Minibinder variants against an Actinomycetota transferase

The starting design was a 63-residue minibinder that set a helix and a strand against a transferase from Actinomycetota. All structures and binding outcomes here were predicted by computation, and none was measured in an experiment.

Target sequence: MCRVTGGGSSIPEVQELLATLVASKPGGRIAEMGTAFGAGARAIAEALPADATFVTVEPDPARYAEASAALARTRAEVVNARWEDVLPARGPFDLIFFDGGTRGETFELAISLLAPGGILVKDDLTPGGPVAGDPVREAFFQDQRLVAVEVLTTASTAAIVGVRRP

Starting binder sequence: NEEFRADLAEALDFVELLRALNRAGIPFHNFEIIVRIRAPDAQDPPGDRDYRIYRFALPNRRR

The binder's first strand paired with a target strand, through backbone hydrogen bonds from E32 to target L152 and from I34 to target E150. Along it, F31, I33 and V35 covered a largely nonpolar surface, and R36 formed a salt bridge with target E150. The binder's helix placed F14 against target L21, V149 and V161, while its D7 formed a salt bridge with target R165. In the binder's loops, H29 reached target E13 and E16, P46 met target Q142, and D48 hydrogen bonded to the backbone of target V131 and A132. This was the first working design, and each variant was made from and compared with the working design of the moment.

1. I33R lowered computed binding. In the binder's first strand, I33 had rested against target V149, and with arginine there the binder could not be placed reliably. A long, charged side chain was probably a poor match for this nonpolar spot. The edit was dropped.

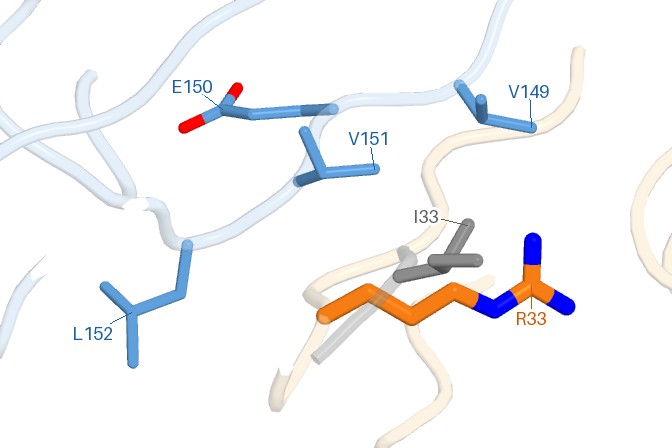
I33R near target V149, E150, V151 and L152, with the old side chain in gray, the new one in orange and target residues in blue. Dashes in these pictures mark polar contacts in a single prediction; the text counts only contacts that most of the models share.

2. R36M had a negative predicted effect. This strand arginine had touched target V131 and F141 and paired with target E150, despite lying near the positive target R137. The variant gave no dependable model of the complex. Methionine could offer nonpolar contact but no salt bridge, suggesting that the charge pair was worth more than relief from repulsion. R36 stayed.

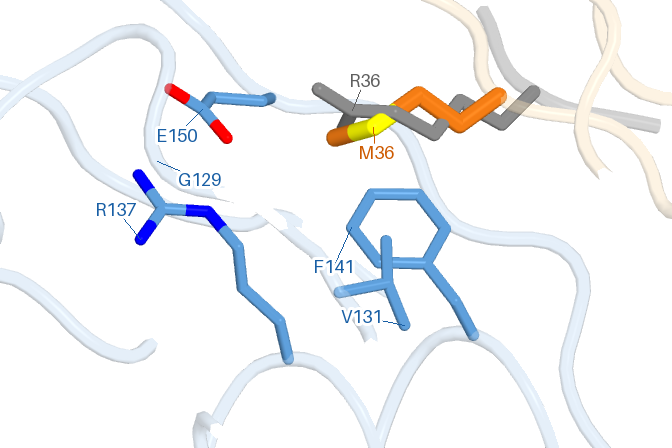
R36M among target V131, R137, F141 and E150.

3. F31Y left computed binding about level. At the start of the binder's first strand, phenylalanine had contacted target E13, L17, V151 and T153, whereas tyrosine only grazed target L152. Binder D48 also lost its contact with target P130. The contacts did not explain why these losses cost so little, and the working design was unchanged.

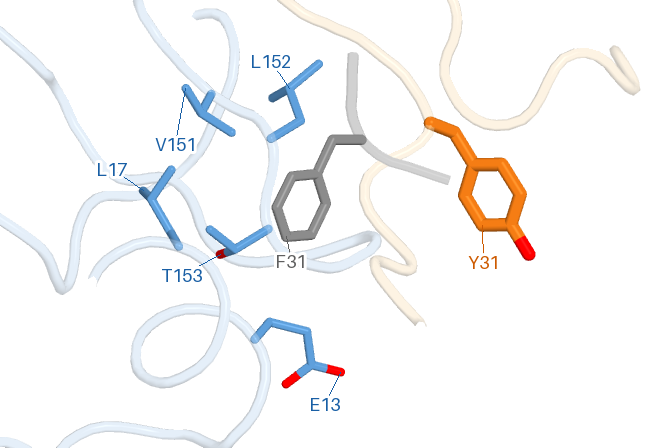
F31Y with target E13, L17, V151, L152 and T153.

4. I26V made no appreciable difference to predicted binding. Isoleucine in this binder loop had only brushed target T20, and the smaller valine settled against it. Either branched, nonpolar residue seemed acceptable at this edge of the interface. The edit was not taken up.

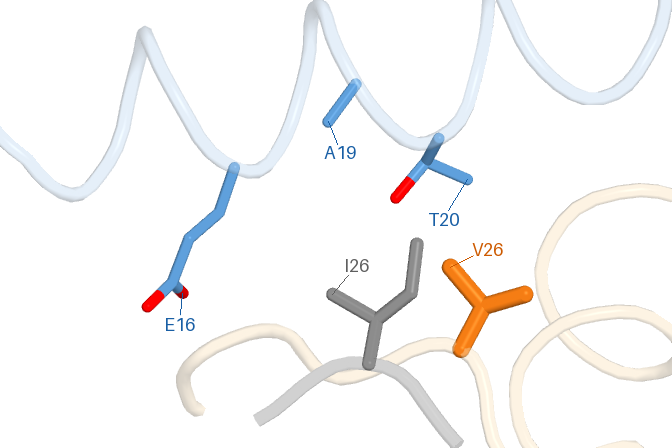
I26V beside target E16, A19 and T20.

5. With I34H, the variant was expected to be a weaker binder. I34 had joined the strand pairing through its backbone hydrogen bond to target E150, with its side chain across target E150 and L152. Histidine left the binding geometry uncertain. Isoleucine favors strand conformations, so it may have supported the pairing as well as covering the target leucine. It was retained.

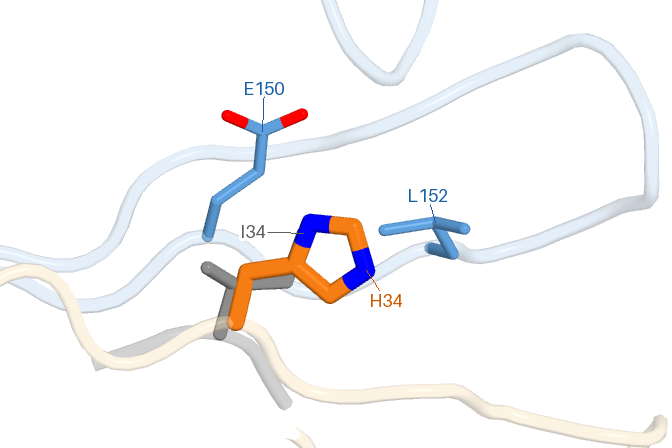
I34H next to target E150 and L152.

6. P45M sent computed binding down. This binder loop proline had made only glancing contact with target Q142, yet the variant had no well-defined position on the target. So small a contact did not account for the result. Proline's rigidity may have shaped the loop that presented binder P46 and D48. The working design kept P45.

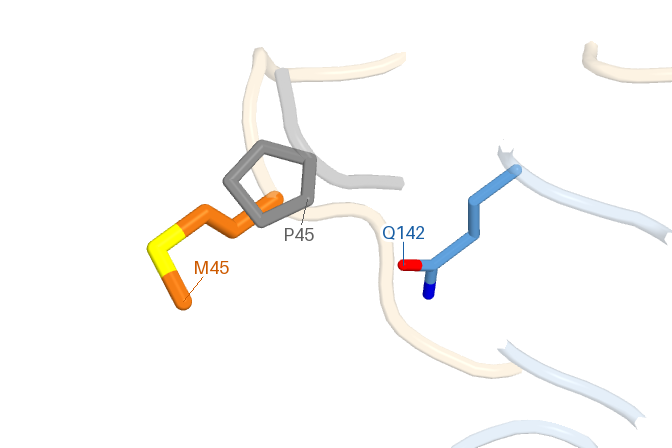
P45M near target Q142.

7. L21Q sent computed binding up. Leucine on the binder's helix had touched target T20, and glutamine kept that contact while reaching target A23 as well. A longer side chain with a polar tip plausibly suited a site where the two helices met near solvent, although no new hydrogen bond appeared. L21Q entered the working design.

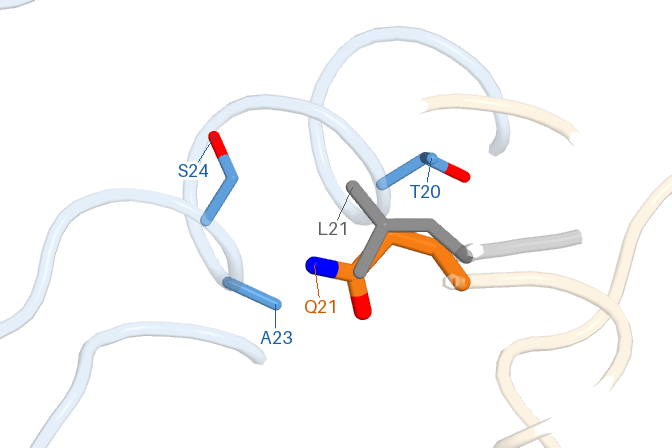
L21Q facing target T20, A23 and S24.

8. For E10I, the predicted effect was positive. Glutamate on the binder's helix had contacted only target V147. Isoleucine added target V163 and R165, while binder I26 lost contact with target T20. The likely benefit was a nonpolar side chain against the two target valines, where a carboxylate would be costly to shield from water. The edit was carried forward alongside L21Q.

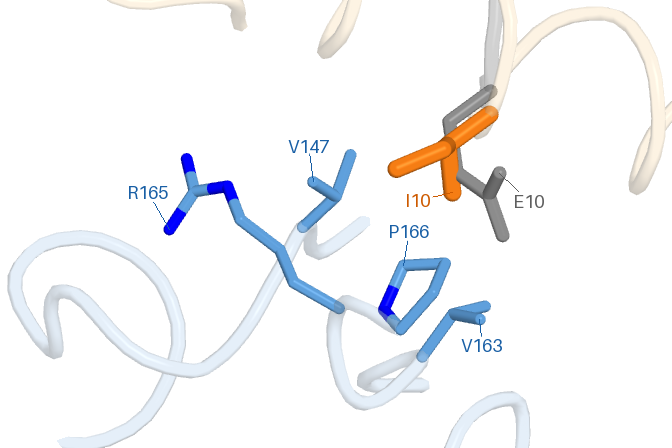
E10I with target V147, V163, R165 and P166.

9. F31Y, made on the updated working design, had an essentially neutral predicted effect. This time the strand tyrosine held target V151 and T153 but gave up target E13 and L17. Elsewhere, binder R38 gained a hydrogen bond to the backbone of target Q142. Gains and losses may have balanced, and the variant was set aside.

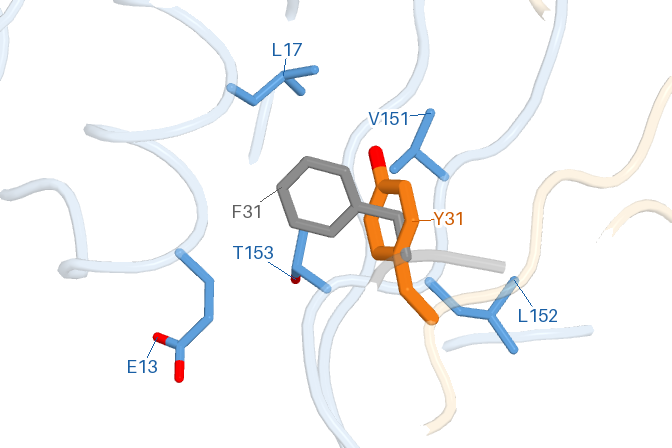
F31Y among target E13, L17, V151, L152 and T153.

10. I10M+P27D+F28H+R38Q brought computed binding down sharply. On the binder's helix, M10 kept isoleucine's partners, and strand position 38 remained marginal. In the loop, P27 had skimmed target E16 and F28 had leaned on it, but neither replacement held a steady contact. Binder L18 also lost target T20, and binder D48 lost target V131. An aspartate near the acidic target E16 may have pushed the loop away, though no edit was tested alone. None was kept.

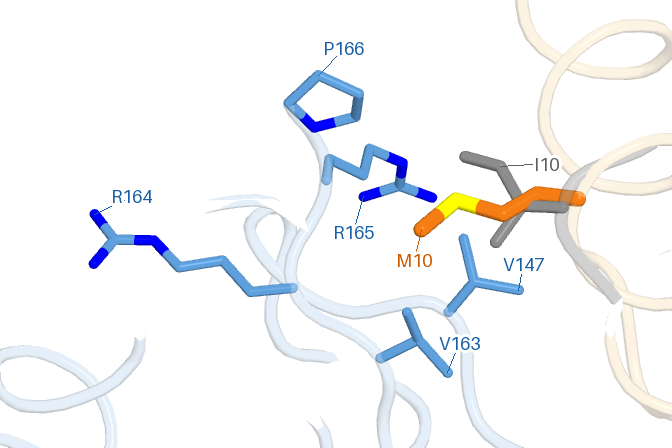
I10M near target V147, V163 and R165.

11. The V35E variant was expected to be a much weaker binder. Valine in the paired strand had shared target V149 with binder I33 and F14, and with glutamate no trustworthy bound arrangement emerged. As with I33R, the probable cause was a charge placed in the nonpolar center of the interface. V35 remained.

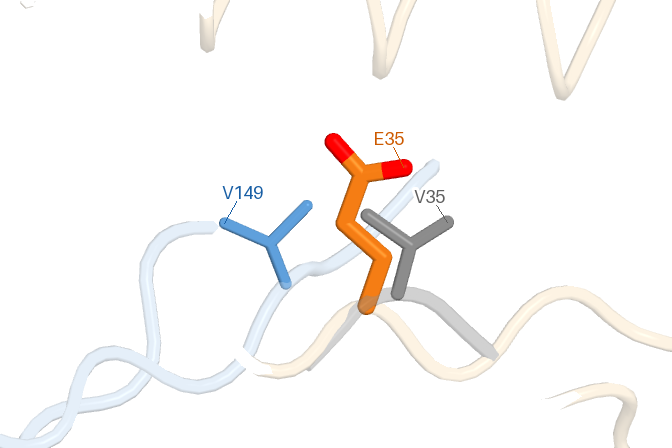
V35E beside target V149.

12. P27L+F28R+N30D+F31Y raised computed binding by a large margin. In the binder's loop, L27 lay against target E16, which proline had scarcely reached. R28 traded phenylalanine's contact with that glutamate for a backbone hydrogen bond, and D30 lightly touched target T153 as well as L152. On the strand, Y31 gave up target L17, kept target E13, V151 and T153, and hydrogen bonded to target E16 and the backbone of target E13. Binder F14 also gained target V151, and binder H29 gained target P12. Since F31Y alone had twice been neutral, the altered loop may have positioned its hydroxyl for these bonds, but no single edit could be credited. All four joined the working design.

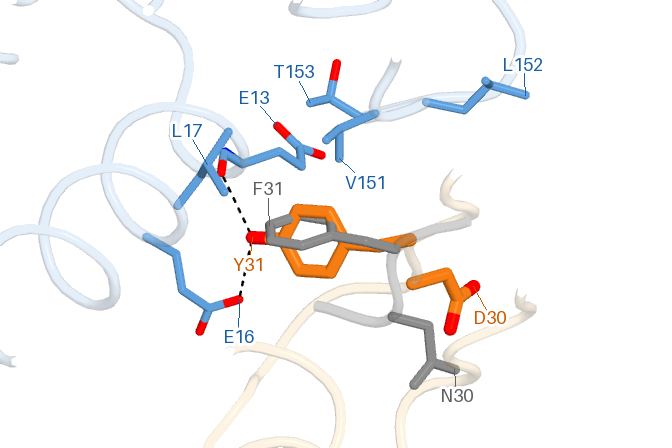
F31Y and N30D with target E13, E16, L17, V151, L152 and T153.

13. The predicted effect of D7K+F14L+L27V+I33K was strongly negative. On the binder's helix, K7 replaced the salt bridge to target R165 with a like-charge pairing, and L14 no longer reached target L21 or V151. In the loop, V27 only grazed target E16 and T20, while strand residue 33 shifted from target V149 to V151. Binder H29 and Y31 each lost a hydrogen bond to the target helix. Repulsion, reduced nonpolar contact and a charge in the strand could all have contributed. The set was discarded.

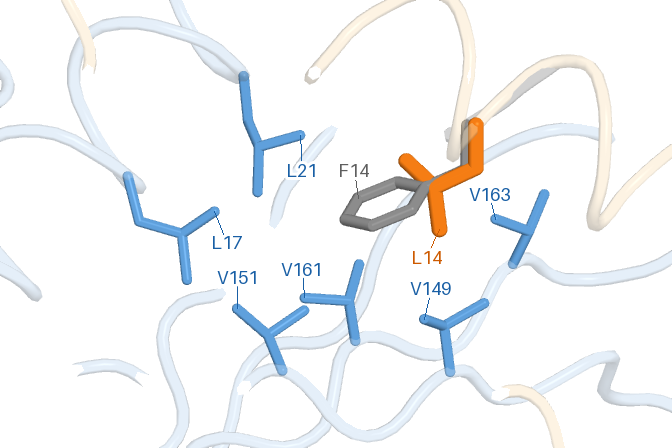
F14L among target L21, V149, V151 and V161.

14. After H29N, computed binding held about steady. Asparagine in the binder's loop preserved histidine's hydrogen bonds to target E16 and its contact with target E13, losing only target P12. Hydrogen bonding therefore seemed to matter more here than the ring did. The working design kept H29.

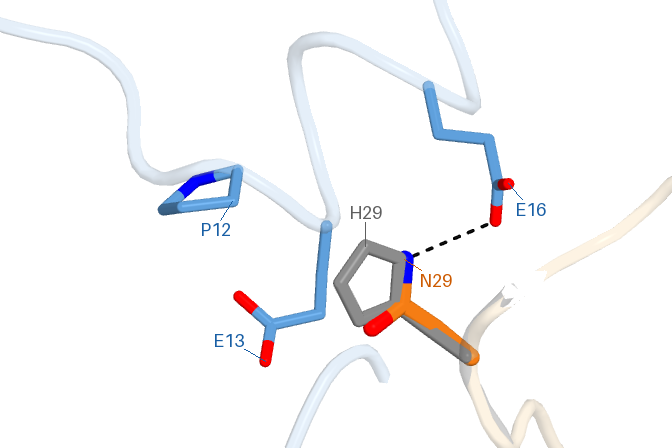
H29N near target P12, E13 and E16.

15. R28Y was expected to give a weaker binder. The loop's backbone hydrogen bond to target E16 survived, and tyrosine added contact with that residue, but binder L18 lost target T20 and binder H29 lost target P12. Arginine's positive charge may have complemented this acidic part of the target, even without a modelled salt bridge. R28 was retained.

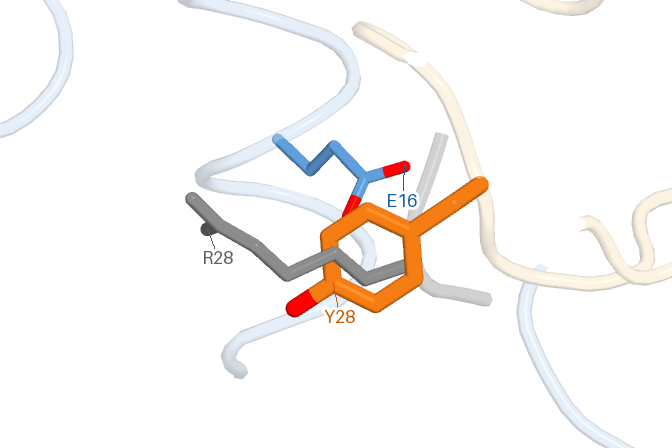
R28Y next to target E16.

16. E3R+Q21A+R23E+D50G produced little net change in computed binding. On the binder's helix, R3 made new hydrogen bonds to target Q144 but approached the positive target R165, and A21 sat against target T20, which glutamine by then only brushed. Helix position 23 and loop position 50 had no steady target contact before or after. Binder L17, L18 and R36 picked up contacts, while binder L18 and H29 shed others. These shifts may have cancelled, and none of the edits was adopted.

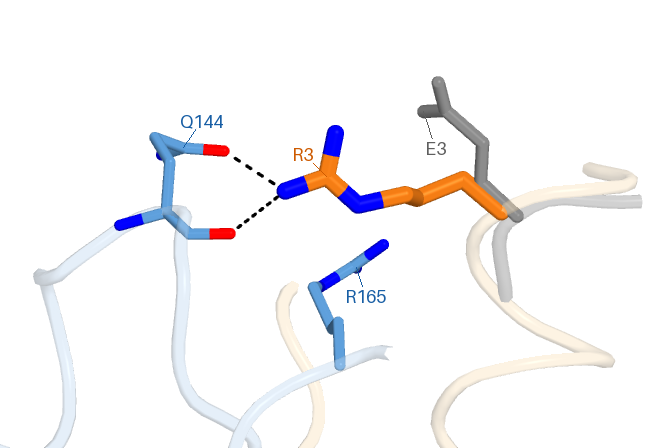
E3R with target Q144 and R165.

17. F14M was predicted to bind about as well as the working design. From the binder's helix, methionine kept target L21 and V161 and exchanged target V149 and V151 for I119. Binder V35 also lost target V149. A long, flexible nonpolar chain could apparently stand in for the aromatic ring, but with no clear gain, F14 stayed.

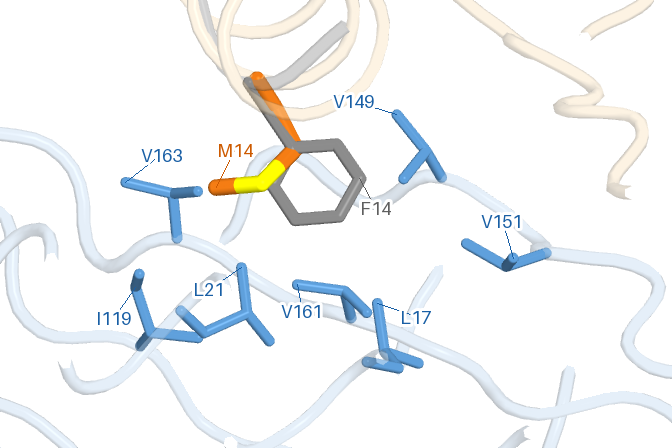
F14M among target L21, I119, V149, V151 and V161.

18. With Y31E, computed binding went down steeply. Tyrosine had linked the binder's strand to both the target helix and the target strand. Glutamate lost those contacts and turned toward target L152, T154 and the backbone of A155. Binder F14, L18 and I33 each lost a contact too. Removal of the ring and repulsion from target E13 and E16 were the likely causes. The edit was rejected.

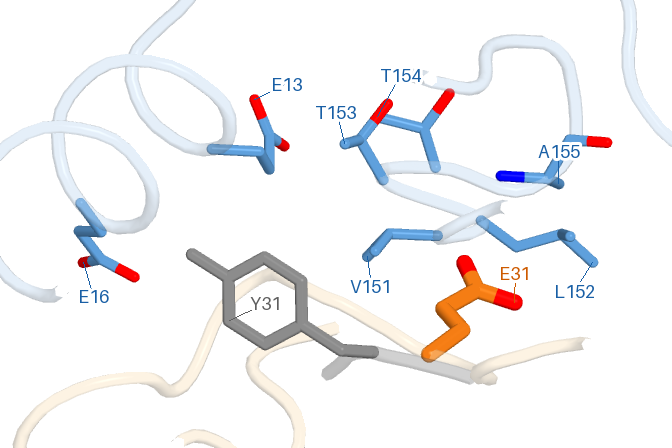
Y31E with target E13, E16 and V151 through A155.

The best design overall was variant 12, which carried E10I+L21Q+P27L+F28R+N30D+F31Y relative to the start. It was expected to be a much stronger binder than the starting design, and its interface was modelled with confidence.

Final binder sequence: NEEFRADLAIALDFVELLRAQNRAGILRHDYEIIVRIRAPDAQDPPGDRDYRIYRFALPNRRR

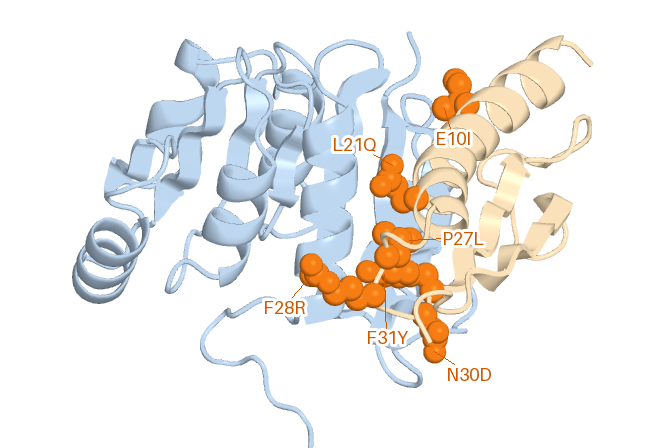
The final complex, with the target in pale blue, the binder in pale orange and the side chains that differ from the start as orange spheres.

For this target, the predictions favored a binder strand paired with the backbone of target E150 and L152, carrying branched nonpolar residues at positions 33 to 35 and an arginine at 36 to meet target E150. On the binder's helix, they favored isoleucine at 10 against target V147 and V163, a large nonpolar residue such as phenylalanine or methionine at 14, and glutamine over leucine at 21. The best design also kept aspartate at 7 opposite target R165, though that position was never varied alone.

Facing the acidic target E13 and E16, the predictions favored binder L27, R28, D30 and Y31 as a group, with a hydrogen-bonding histidine or asparagine at 29. They argued against charge at binder positions 33 and 35, histidine at 34, methionine in place of R36 or P45, tyrosine in place of R28, and an acidic side chain in place of the aromatic ring at 31.